The site considered here asks a binder to cover greasy leucine, phenylalanine and tyrosine side chains while also accommodating the serines and backbone polar groups that lie among them. It is formed by helix, strand and loop segments of a MaoC-like domain-containing protein from Pseudomonadales. All structures and effects on binding described here are computed from predicted complexes rather than measured.

Target sequence: MSLVPITDPNLRESLLGSCYTACKLMDDESVRGFAEISGDTNPIHLDDDYASESRYKKRIAHGLLSASLFSGIFGTQFPGAGCVYAEQSLVFKRPVYIGDEVVATAELVSIDDSGQSLEFDTRCEVKGRRVLEGRAKVFIPKQR

Starting nanobody (VHH, 112 residues): EVQLVESGGGLVQAGGSLRLSCVASGITLGNGANAWYRQPPGNERDWVATIAGTTAKYADSVKGRFTVSRDNAKNTLYLQMNSLEPEDTATYYCWDFNGDIWGQGTLVTVSS

This is the structural model for those sequences.
């Protein structure tokens, strides 16, 4: 509603490379909550005994829970209310364990000439190590 | 209602400094994108500086002399202007990405 396309070329250029971050502690409550909301009750996330016998040796958070932080960035920081979260690619690099703090970063890498289509490099890290990465496309619709 | 109110302008001799403030109400600046523009007398508005997320960028004409910053606790955007030149004379406007409303601006006059 309040968003407008970024039509000033100087402003567009000045926004490239800007980074927006969010952090979340992946505690037991958050992982169990995401399992309930998503329906992903895989015991690798929920059952200590099962996880101890796995390749991970401990319970892991859902990869998509970490990725969900990008939605919070786009919806509340930049571009903010009114944007359309259109595309998201994801490559999962490393597990996130219960108790890890995830830092999500969205970096603006392109804006088209109309100022409506924004592309972000998106990544999550734990203690500086990349746990997932990808690209997002976010759209600023013209006001009617 | 969204409001951006600029202040801190005035008359200053070349080589001097001023700090402009822009207080936002009705919208939270946060870690979003904000910019300063200026309009020299009889000319178009020109982009001056952007602060977006963790990044600040500047027009070539002010690079090294001006610094943009944000105080989220006060919901205020700042422009520190050092080594002012007569060519910096303009009405200065702040801009918020979500605000398409320009305030009345604050006039900076740099005398030689």
């Amino acid at each position: 509603m309040s968003l407008v396309p970024i039509t000033d070329p100087n402003l567009r250029e000045s926004l490239l490379g800007s980074c927006y971050t969010a952090c979340k502690l992946m505690d037991d409550e958050s992982v169990r909550g995401f399992a309930e909301i998503s329906g992903d009750t895989n015991p690798i996330h929920l059952d200590d005994d099962y996880a101890s016998e796995s390749r991970y040796k401990k319970r892991i958070a859902h990869g998509l829970l970490s990725a969900s932080l990008f939605s919070g960035i786009f919806g509340t920081q930049f571009p903010g209310a009114g944007c359309v979260y259109a595309e998201q690619s994801l490559v999962f690099k490393r597990p996130v364990y219960i108790g890890d703090e995830v830092v999500a970063t969205a970096e603006l890498v392109s804006i088209d000439d109309s100022g409506q289509s924004l592309e972000f490099d998106t990544r999550c890290e734990v203690k500086g190590r990349r746990v997932l990465e990808g690209r997002a496309k976010v759209f600023i619709p013209k006001q009617r | 209602e969204v409001q951006l109110v600029e202040s801190g302008g005035g008359l200053v001799q070349a080589g001097g400094s001023l700090r402009l403030s822009c207080v936002a109400s009705g919208i939270t600046l946060g870690n979003g994108a904000n910019a300063w523009y200026r309009q020299p007398p009889g000319n178009e508005r020109d982009w001056v500086a952007t602060i977006a997320g963790t990044t600040a960028k500047y027009a070539d004409s002010v690079k090294g002399r001006f610094t943009v910053s944000r105080d989220n606790a006060k919901n205020t955007l700042y422009l520190q202007m050092n080594s002012l030149e007569p060519e910096d004379t303009a009405t200065y406007y702040c801009w918020d990405f979500n605000g398409d409303i320009w305030g009345q601006g604050t006039l900076v006059t740099v005398s030689s």

Numbering is sequential along each chain and follows no antibody scheme. In the starting model, the binder's CDR2 lies along target residues Glu13 to Cys19, its CDR1 meets target Phe78, and its CDR3 covers a hydrophobic patch that includes target Leu3, Leu11 and Phe78. From the framework, Tyr37 hydrogen-bonds to target Asp8, and Trp47 rests against target Asn10 and Ser14. Each candidate is made from, and compared with, the best design so far.

## Candidate 1

Gly32Asn + Ala33Phe + Asp100Leu alters CDR1 and CDR3. Ala33 rests on target Phe78, Gly32 grazes target Tyr20 and Gln77, and Asp100 just reaches target Val4. Predicted affinity falls sharply, and the starting design is kept. The variant has no reliable placement on the target. Crowding by the new ring is plausible but cannot be separated from the other changes.

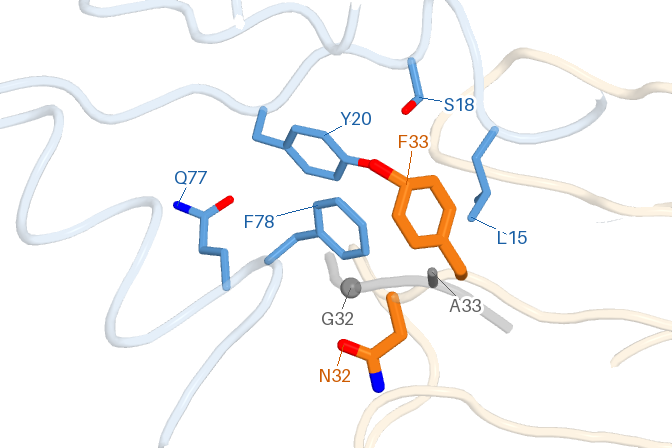
Ala33Phe + Gly32Asn near target Tyr20, Gln77 and Phe78, with old side chains gray, new ones orange and target residues blue. Here and below, any dashes link polar atoms that lie close in one sampled model; the description keeps to bonds found in a majority of the models.

## Candidate 2

In Asn31Ser + Thr50Ser + Lys57Tyr, the first change replaces a CDR1 residue that brushes target Tyr20 and Gln77. In CDR2, Thr50 and Lys57 both lie against target Ser14; the threonine hydrogen-bonds to it, and the lysine to the target backbone at Glu13 and Leu16. A large fall in predicted affinity rules the set out. The binding mode becomes uncertain, perhaps because tyrosine cannot reproduce the fit of lysine.

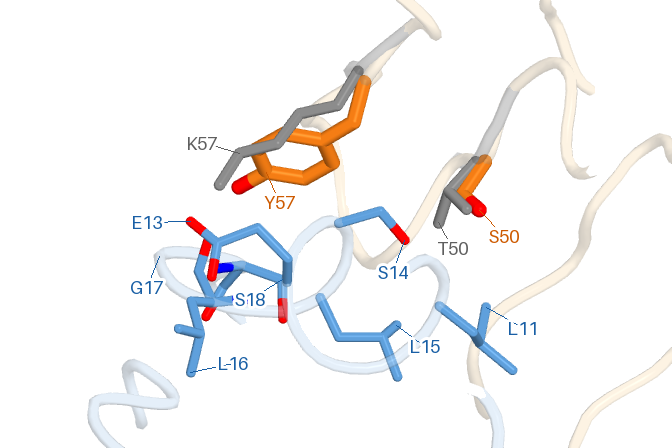
Lys57Tyr + Thr50Ser, overlaid on the earlier design's pose, beside target Glu13, Ser14 and Leu16.

## Candidate 3

Gly32Val + Phe97Leu enlarges the CDR1 glycine near target Tyr20 and Gln77 and replaces the CDR3 ring that contacts target Leu3, Ile6, Phe78, Pro79 and Ile140. Predicted affinity falls, so neither change is kept. Leu97 retains the first three partners, while Val32 only skims target Gln77. Either the smaller hydrophobic footprint or a branched residue in place of flexible glycine could be responsible.

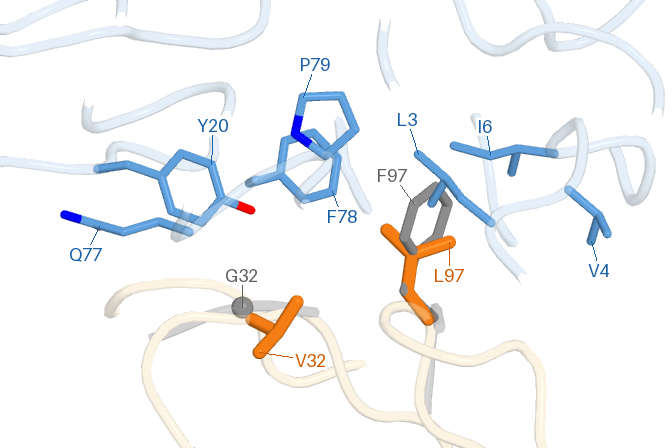
Phe97Leu + Gly32Val with target Leu3, Ile6, Gln77 and Phe78.

## Candidate 4

Ala35Thr + Lys57Leu replaces a CDR1 alanine in marginal contact with target Leu11, along with the lysine that reaches past target Ser14 to the backbone. Predicted affinity falls steeply, and the pair is discarded. No dependable complex emerges. A leucine side chain cannot donate hydrogen bonds, which may matter at this polar spot.

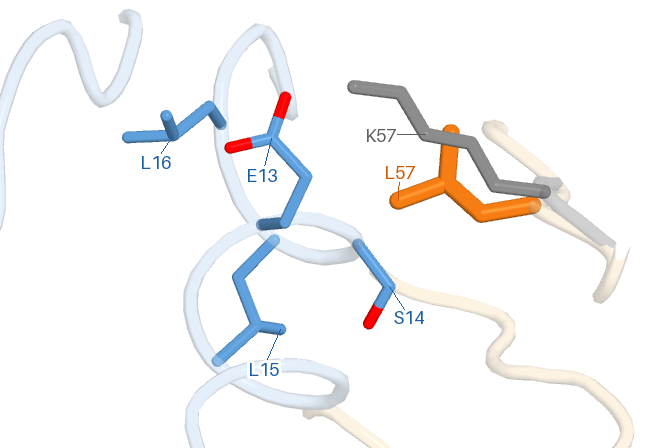
Lys57Leu, superimposed on the earlier design's pose, near target Glu13, Ser14 and Leu16.

## Candidate 5

Gly53Arg + Lys57Ile + Phe97Leu changes a CDR2 glycine lightly touching target Cys19 and Tyr20, the lysine bonded to the target backbone, and the ring over target Leu3 and Phe78. The result is a large fall in predicted affinity, and the starting design stands. With the binder's position unresolved, contacts cannot show which change is costly.

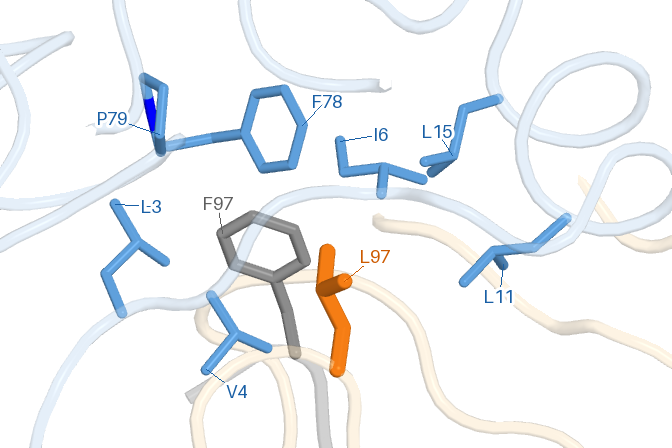
Phe97Leu among target Leu3, Ile6, Phe78 and Pro79.

## Candidate 6

Thr50Asp + Ala52Phe + Lys57Arg lies wholly in CDR2. Thr50 and Lys57 contact target Ser14, and Ala52 sits just within reach of target Leu15, Ser18, Cys19 and Tyr20. Predicted affinity falls far, and the changes are dropped. The complex is too uncertain to interpret. Arginine preserves the charge at 57, but a partly buried carboxylate or a bulky ring could disrupt the fit regardless.

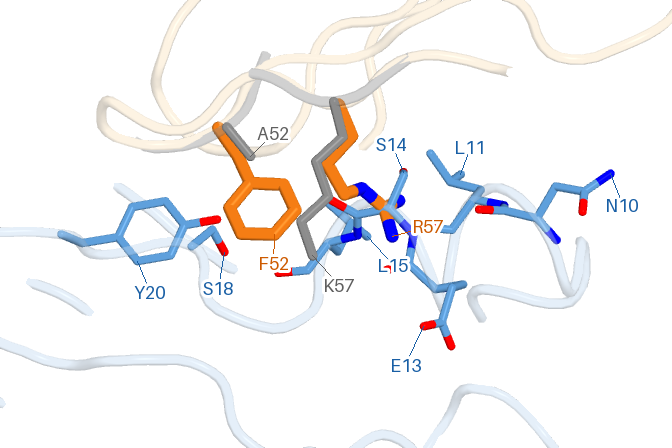
Ala52Phe + Lys57Arg, placed on the earlier design's pose, with target Ser14, Leu15, Ser18 and Tyr20.

## Candidate 7

Thr50His + Lys57Ser exchanges the two hydrogen-bonding CDR2 side chains beside target Ser14. Predicted affinity falls heavily, leaving the starting design in place. No trustworthy arrangement is found; histidine may be too large for its space, or serine too short to stand in for lysine.

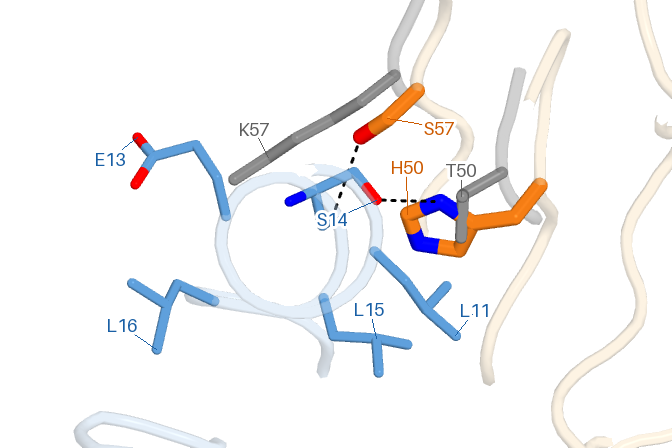
Thr50His + Lys57Ser beside target Leu11, Ser14 and Leu16.

## Candidate 8

Thr55Gln lengthens a CDR2 residue that leans on target Ser18. Predicted affinity rises, and this becomes the best design so far. Gln55 keeps that contact and adds hydrogen bonds to the target backbone at Ser14 and Leu16, probably because its amide reaches groups that threonine cannot. Elsewhere, binder Thr50 gains contact with target Leu11, while binder Thr54 loses its backbone hydrogen bond to target Cys19.

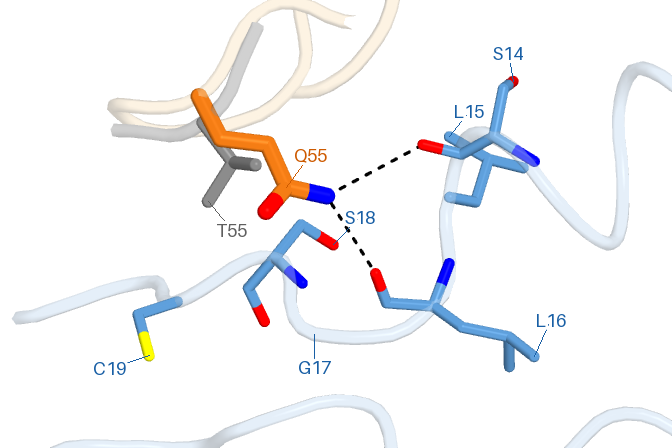
Thr55Gln with target Ser14, Leu16 and Ser18.

## Candidate 9

Ala52Asp + Lys57Thr alters the alanine bordering target Leu15, Ser18 and Tyr20, and the lysine that now contacts target Ser14 and bonds to the Leu16 backbone. There is a steep fall in predicted affinity, and the pair is set aside. The variant cannot be placed reliably. The cost may come from stripping water from the aspartate, shortening residue 57, or both.

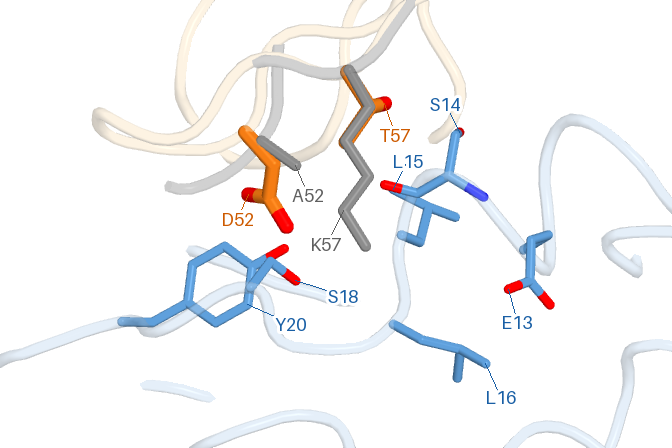
Lys57Thr + Ala52Asp, overlaid on the earlier design's pose, near target Ser14, Leu16, Ser18 and Tyr20.

## Candidate 10

Phe97Val + Asn98Ser shrinks two CDR3 residues. Phe97 spans target Leu3, Ile6, Phe78, Pro79 and Ile140, whereas Asn98 only grazes the target's first three residues and Ala81. Predicted affinity rises, and both changes are carried forward. Val97 keeps only target Phe78, Ser98 remains peripheral, and binder Val2 picks up target Met1. The contacts do not readily explain the gain, although smaller side chains might let the target's N-terminus settle more comfortably.

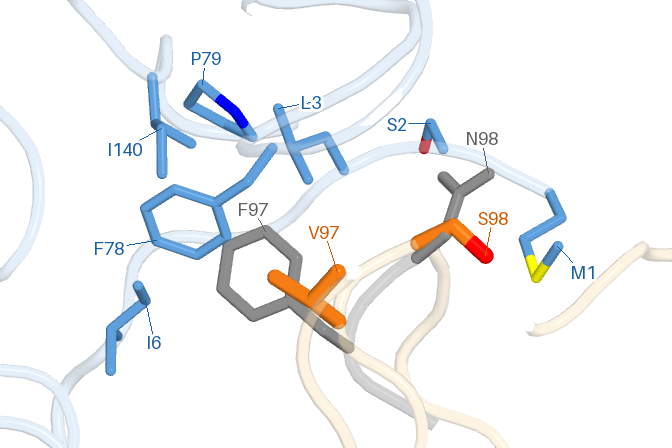
Phe97Val + Asn98Ser with target Met1, Leu3, Ile6 and Phe78.

## Candidate 11

Ala35Ile extends the CDR1 side chain that scarcely reaches target Leu11. Predicted affinity falls, and alanine stays. Ile35 does press against that leucine, and binder Trp95 and Val97 gain target Val4 and Ile6, respectively. These added contacts leave the loss unexplained; strain from the branched side chain is one possibility.

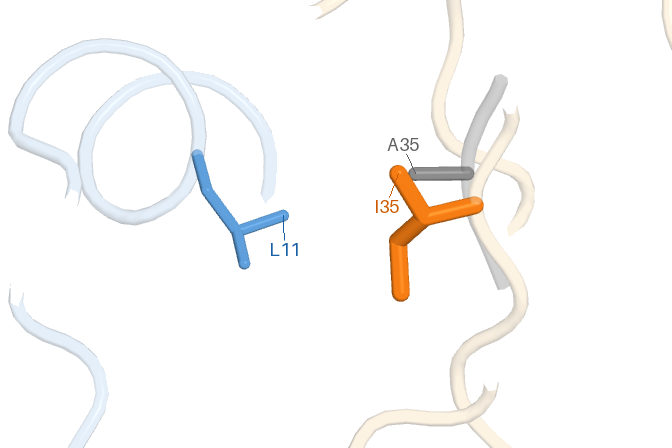
Ala35Ile beside target Leu11.

## Candidate 12

Val97Leu adds a carbon to the CDR3 residue resting on target Phe78. Predicted affinity is essentially unchanged, so valine is retained. Leu97 also reaches target Leu3 and Ile6, and binder Gly99 forms a backbone hydrogen bond with target Ser2. Hydrophobic contact with target Phe78, common to all three residues tried here, may be sufficient.

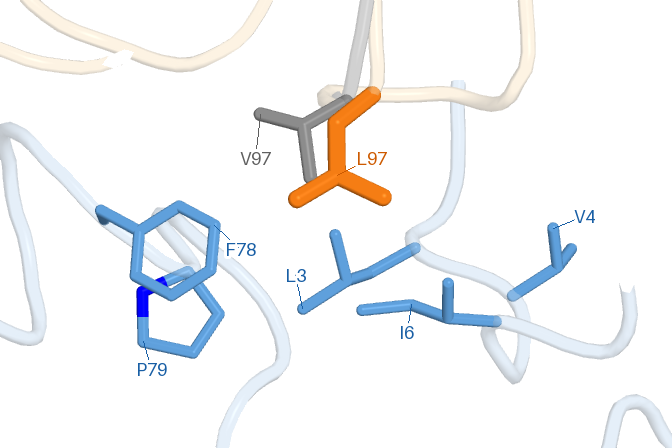
Val97Leu with target Leu3, Ile6 and Phe78.

## Candidate 13

Asn31Leu + Gly32Ser + Gly53Pro replaces three lightly engaged residues, two in CDR1 near target Tyr20 and Gln77 and one in CDR2 near target Cys19 and Tyr20. Predicted affinity rises, making this the best design so far. Leu31 lies against target Gln77, Ser32 hydrogen-bonds to that residue's backbone, and Pro53 meets target Tyr20. Binder Thr54 and Gln55 gain bonds to the target backbone at Cys19 and Ser18, respectively, while Lys57 loses its bond to target Leu16. New contacts or stiffer loops could account for the rise, but this candidate alone cannot apportion it.

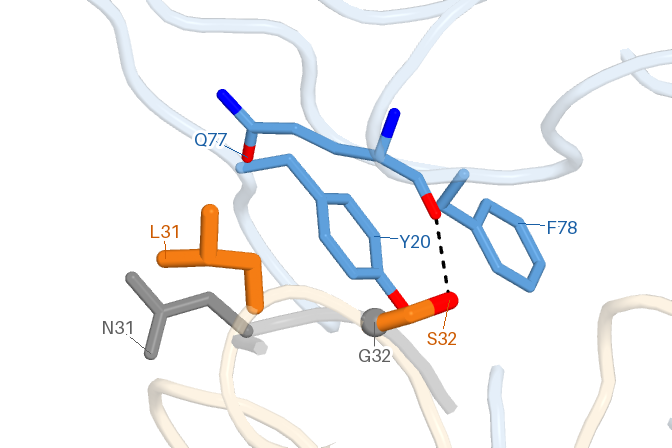
Gly32Ser + Asn31Leu with target Tyr20, Gln77 and Phe78.

## Candidate 14

Ala33Val + Asn34His + Gln55Thr changes the alanine on target Phe78, a CDR1 neighbor with no persistent target contact, and the glutamine bonded to the target backbone at Ser14, Leu16 and Ser18. Predicted affinity falls sharply, and none is adopted. Val33 adds contacts with target Leu15 and Tyr20, His34 remains unengaged, and Thr55 merely brushes target Gly17 and Ser18. The lost hydrogen bonds probably contribute, consistent with candidate 8, though the CDR1 changes may too.

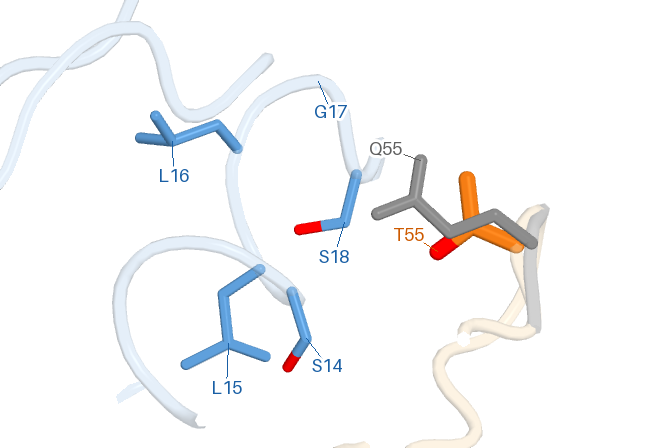
Gln55Thr beside target Ser14, Leu16, Gly17 and Ser18.

## Candidate 15

Leu31Asn + Pro53Gly reverts the residues lying on target Gln77 and Tyr20, leaving binder Ser32 intact. Predicted affinity holds about level, and the best design so far keeps Leu31 and Pro53. The restored residues make only glancing contacts; binder Thr54 releases target Cys19, while Lys57 regains its bond to target Leu16. Because this variant differs from candidate 10 only by Ser32, the serine probably supplies much of the gain in candidate 13.

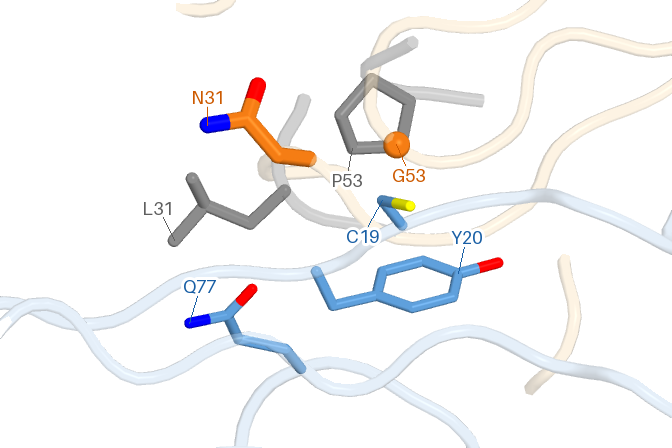
Pro53Gly + Leu31Asn with target Cys19, Tyr20 and Gln77.

## Candidate 16

Leu31Phe + Ala33Met + Gly99Leu enlarges the CDR1 residues on target Gln77 and Phe78, and a CDR3 glycine that skims target Ser2. A large fall in predicted affinity follows, and the set is rejected. No reliable binding geometry remains. Excess bulk is a reasonable guess, although it cannot be traced to one position.

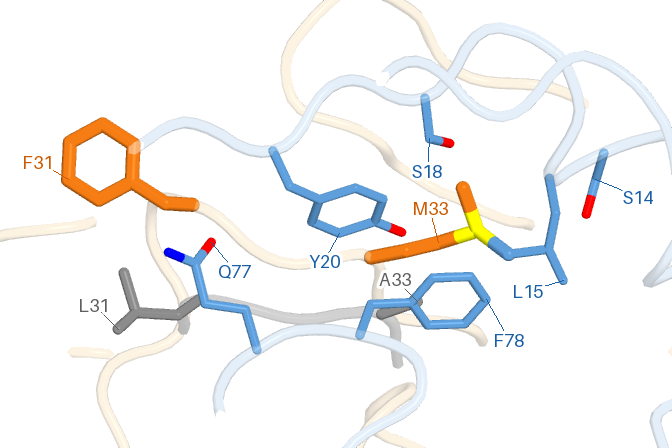
Ala33Met + Leu31Phe near target Leu15, Tyr20, Gln77 and Phe78.

## Candidate 17

Ala52Thr + Lys57Gln changes the CDR2 alanine at the edge of target Ser18 and Tyr20, and the lysine that now simply rests on target Ser14. Predicted affinity hardly moves, and the pair is not taken up. Thr52 contacts target Ser18 and Gln57 maintains the contact with target Ser14, while binder Gln55 loses its bond to the target's Ser18 backbone. A positive charge at 57 therefore seems dispensable, at least alongside Thr52.

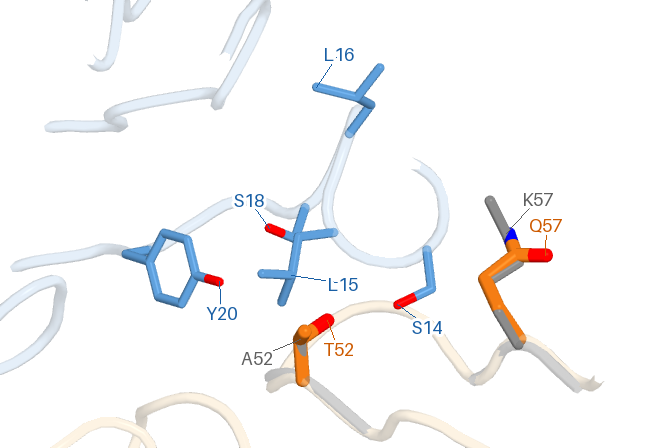
Ala52Thr + Lys57Gln with target Ser14, Ser18 and Tyr20.

## Candidate 18

Lys57Tyr, on its own, substitutes an aromatic ring for the flexible chain against target Ser14. Predicted affinity falls steeply, and lysine is kept. Tyr57 makes no lasting contact with the target. Taken with the tolerance of glutamine, this suggests that the position suits a slender, flexible polar side chain.

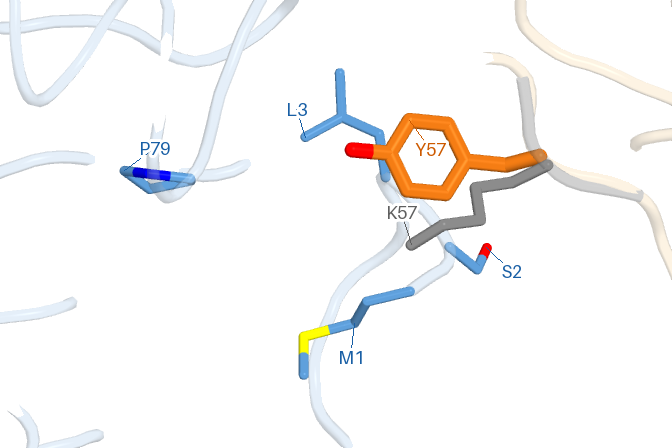
Lys57Tyr, with the previous binder overlaid on the new pose, and target Met1, Ser2, Leu3 and Pro79.

## Final design and site preferences

The best design overall is candidate 13, which carries Asn31Leu + Gly32Ser + Gly53Pro + Thr55Gln + Phe97Val + Asn98Ser. Its interface is modelled with confidence, and its predicted affinity is far above that of the starting design.

Final sequence: EVQLVESGGGLVQAGGSLRLSCVASGITLGLSANAWYRQPPGNERDWVATIAPTQAKYADSVKGRFTVSRDNAKNTLYLQMNSLEPEDTATYYCWDVSGDIWGQGTLVTVSS

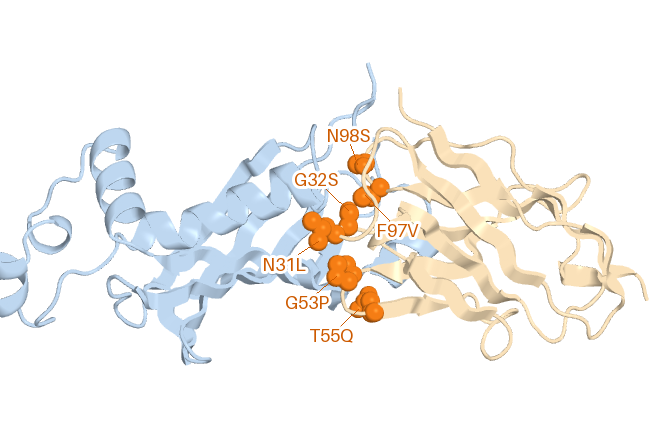
The whole final complex, with the target pale blue, the binder pale orange and side chains that differ from the start as orange spheres.

The predictions favor a binder that offers hydrogen bonds to this target's backbone. The clearest case is Gln55, long enough to reach target Ser14, Leu16 and Ser18, followed by the small hydroxyl side chain of Ser32 at target Gln77. Binder Thr54, Thr50 and Tyr37 add bonds to target Cys19, Ser14 and Asp8, respectively, and binder Trp47 and Trp95 cover the target helix around Leu11, although none of these is tested alone.

Against target Phe78, the favored binder residues are modest and nonpolar: alanine at 33 and valine or leucine at 97. Position 57 favors lysine, with glutamine tolerated alongside Thr52, while Leu31 and Pro53 can be reverted together at little predicted cost.

The predictions disfavor tyrosine at 57 and isoleucine at 35. Evidence from combined changes also argues, less firmly, against short or branched residues at 57, larger residues at 33, phenylalanine or aspartate at 52, and replacement of Thr50. Extra hydrophobic contact alone does not reliably raise predicted affinity at this site.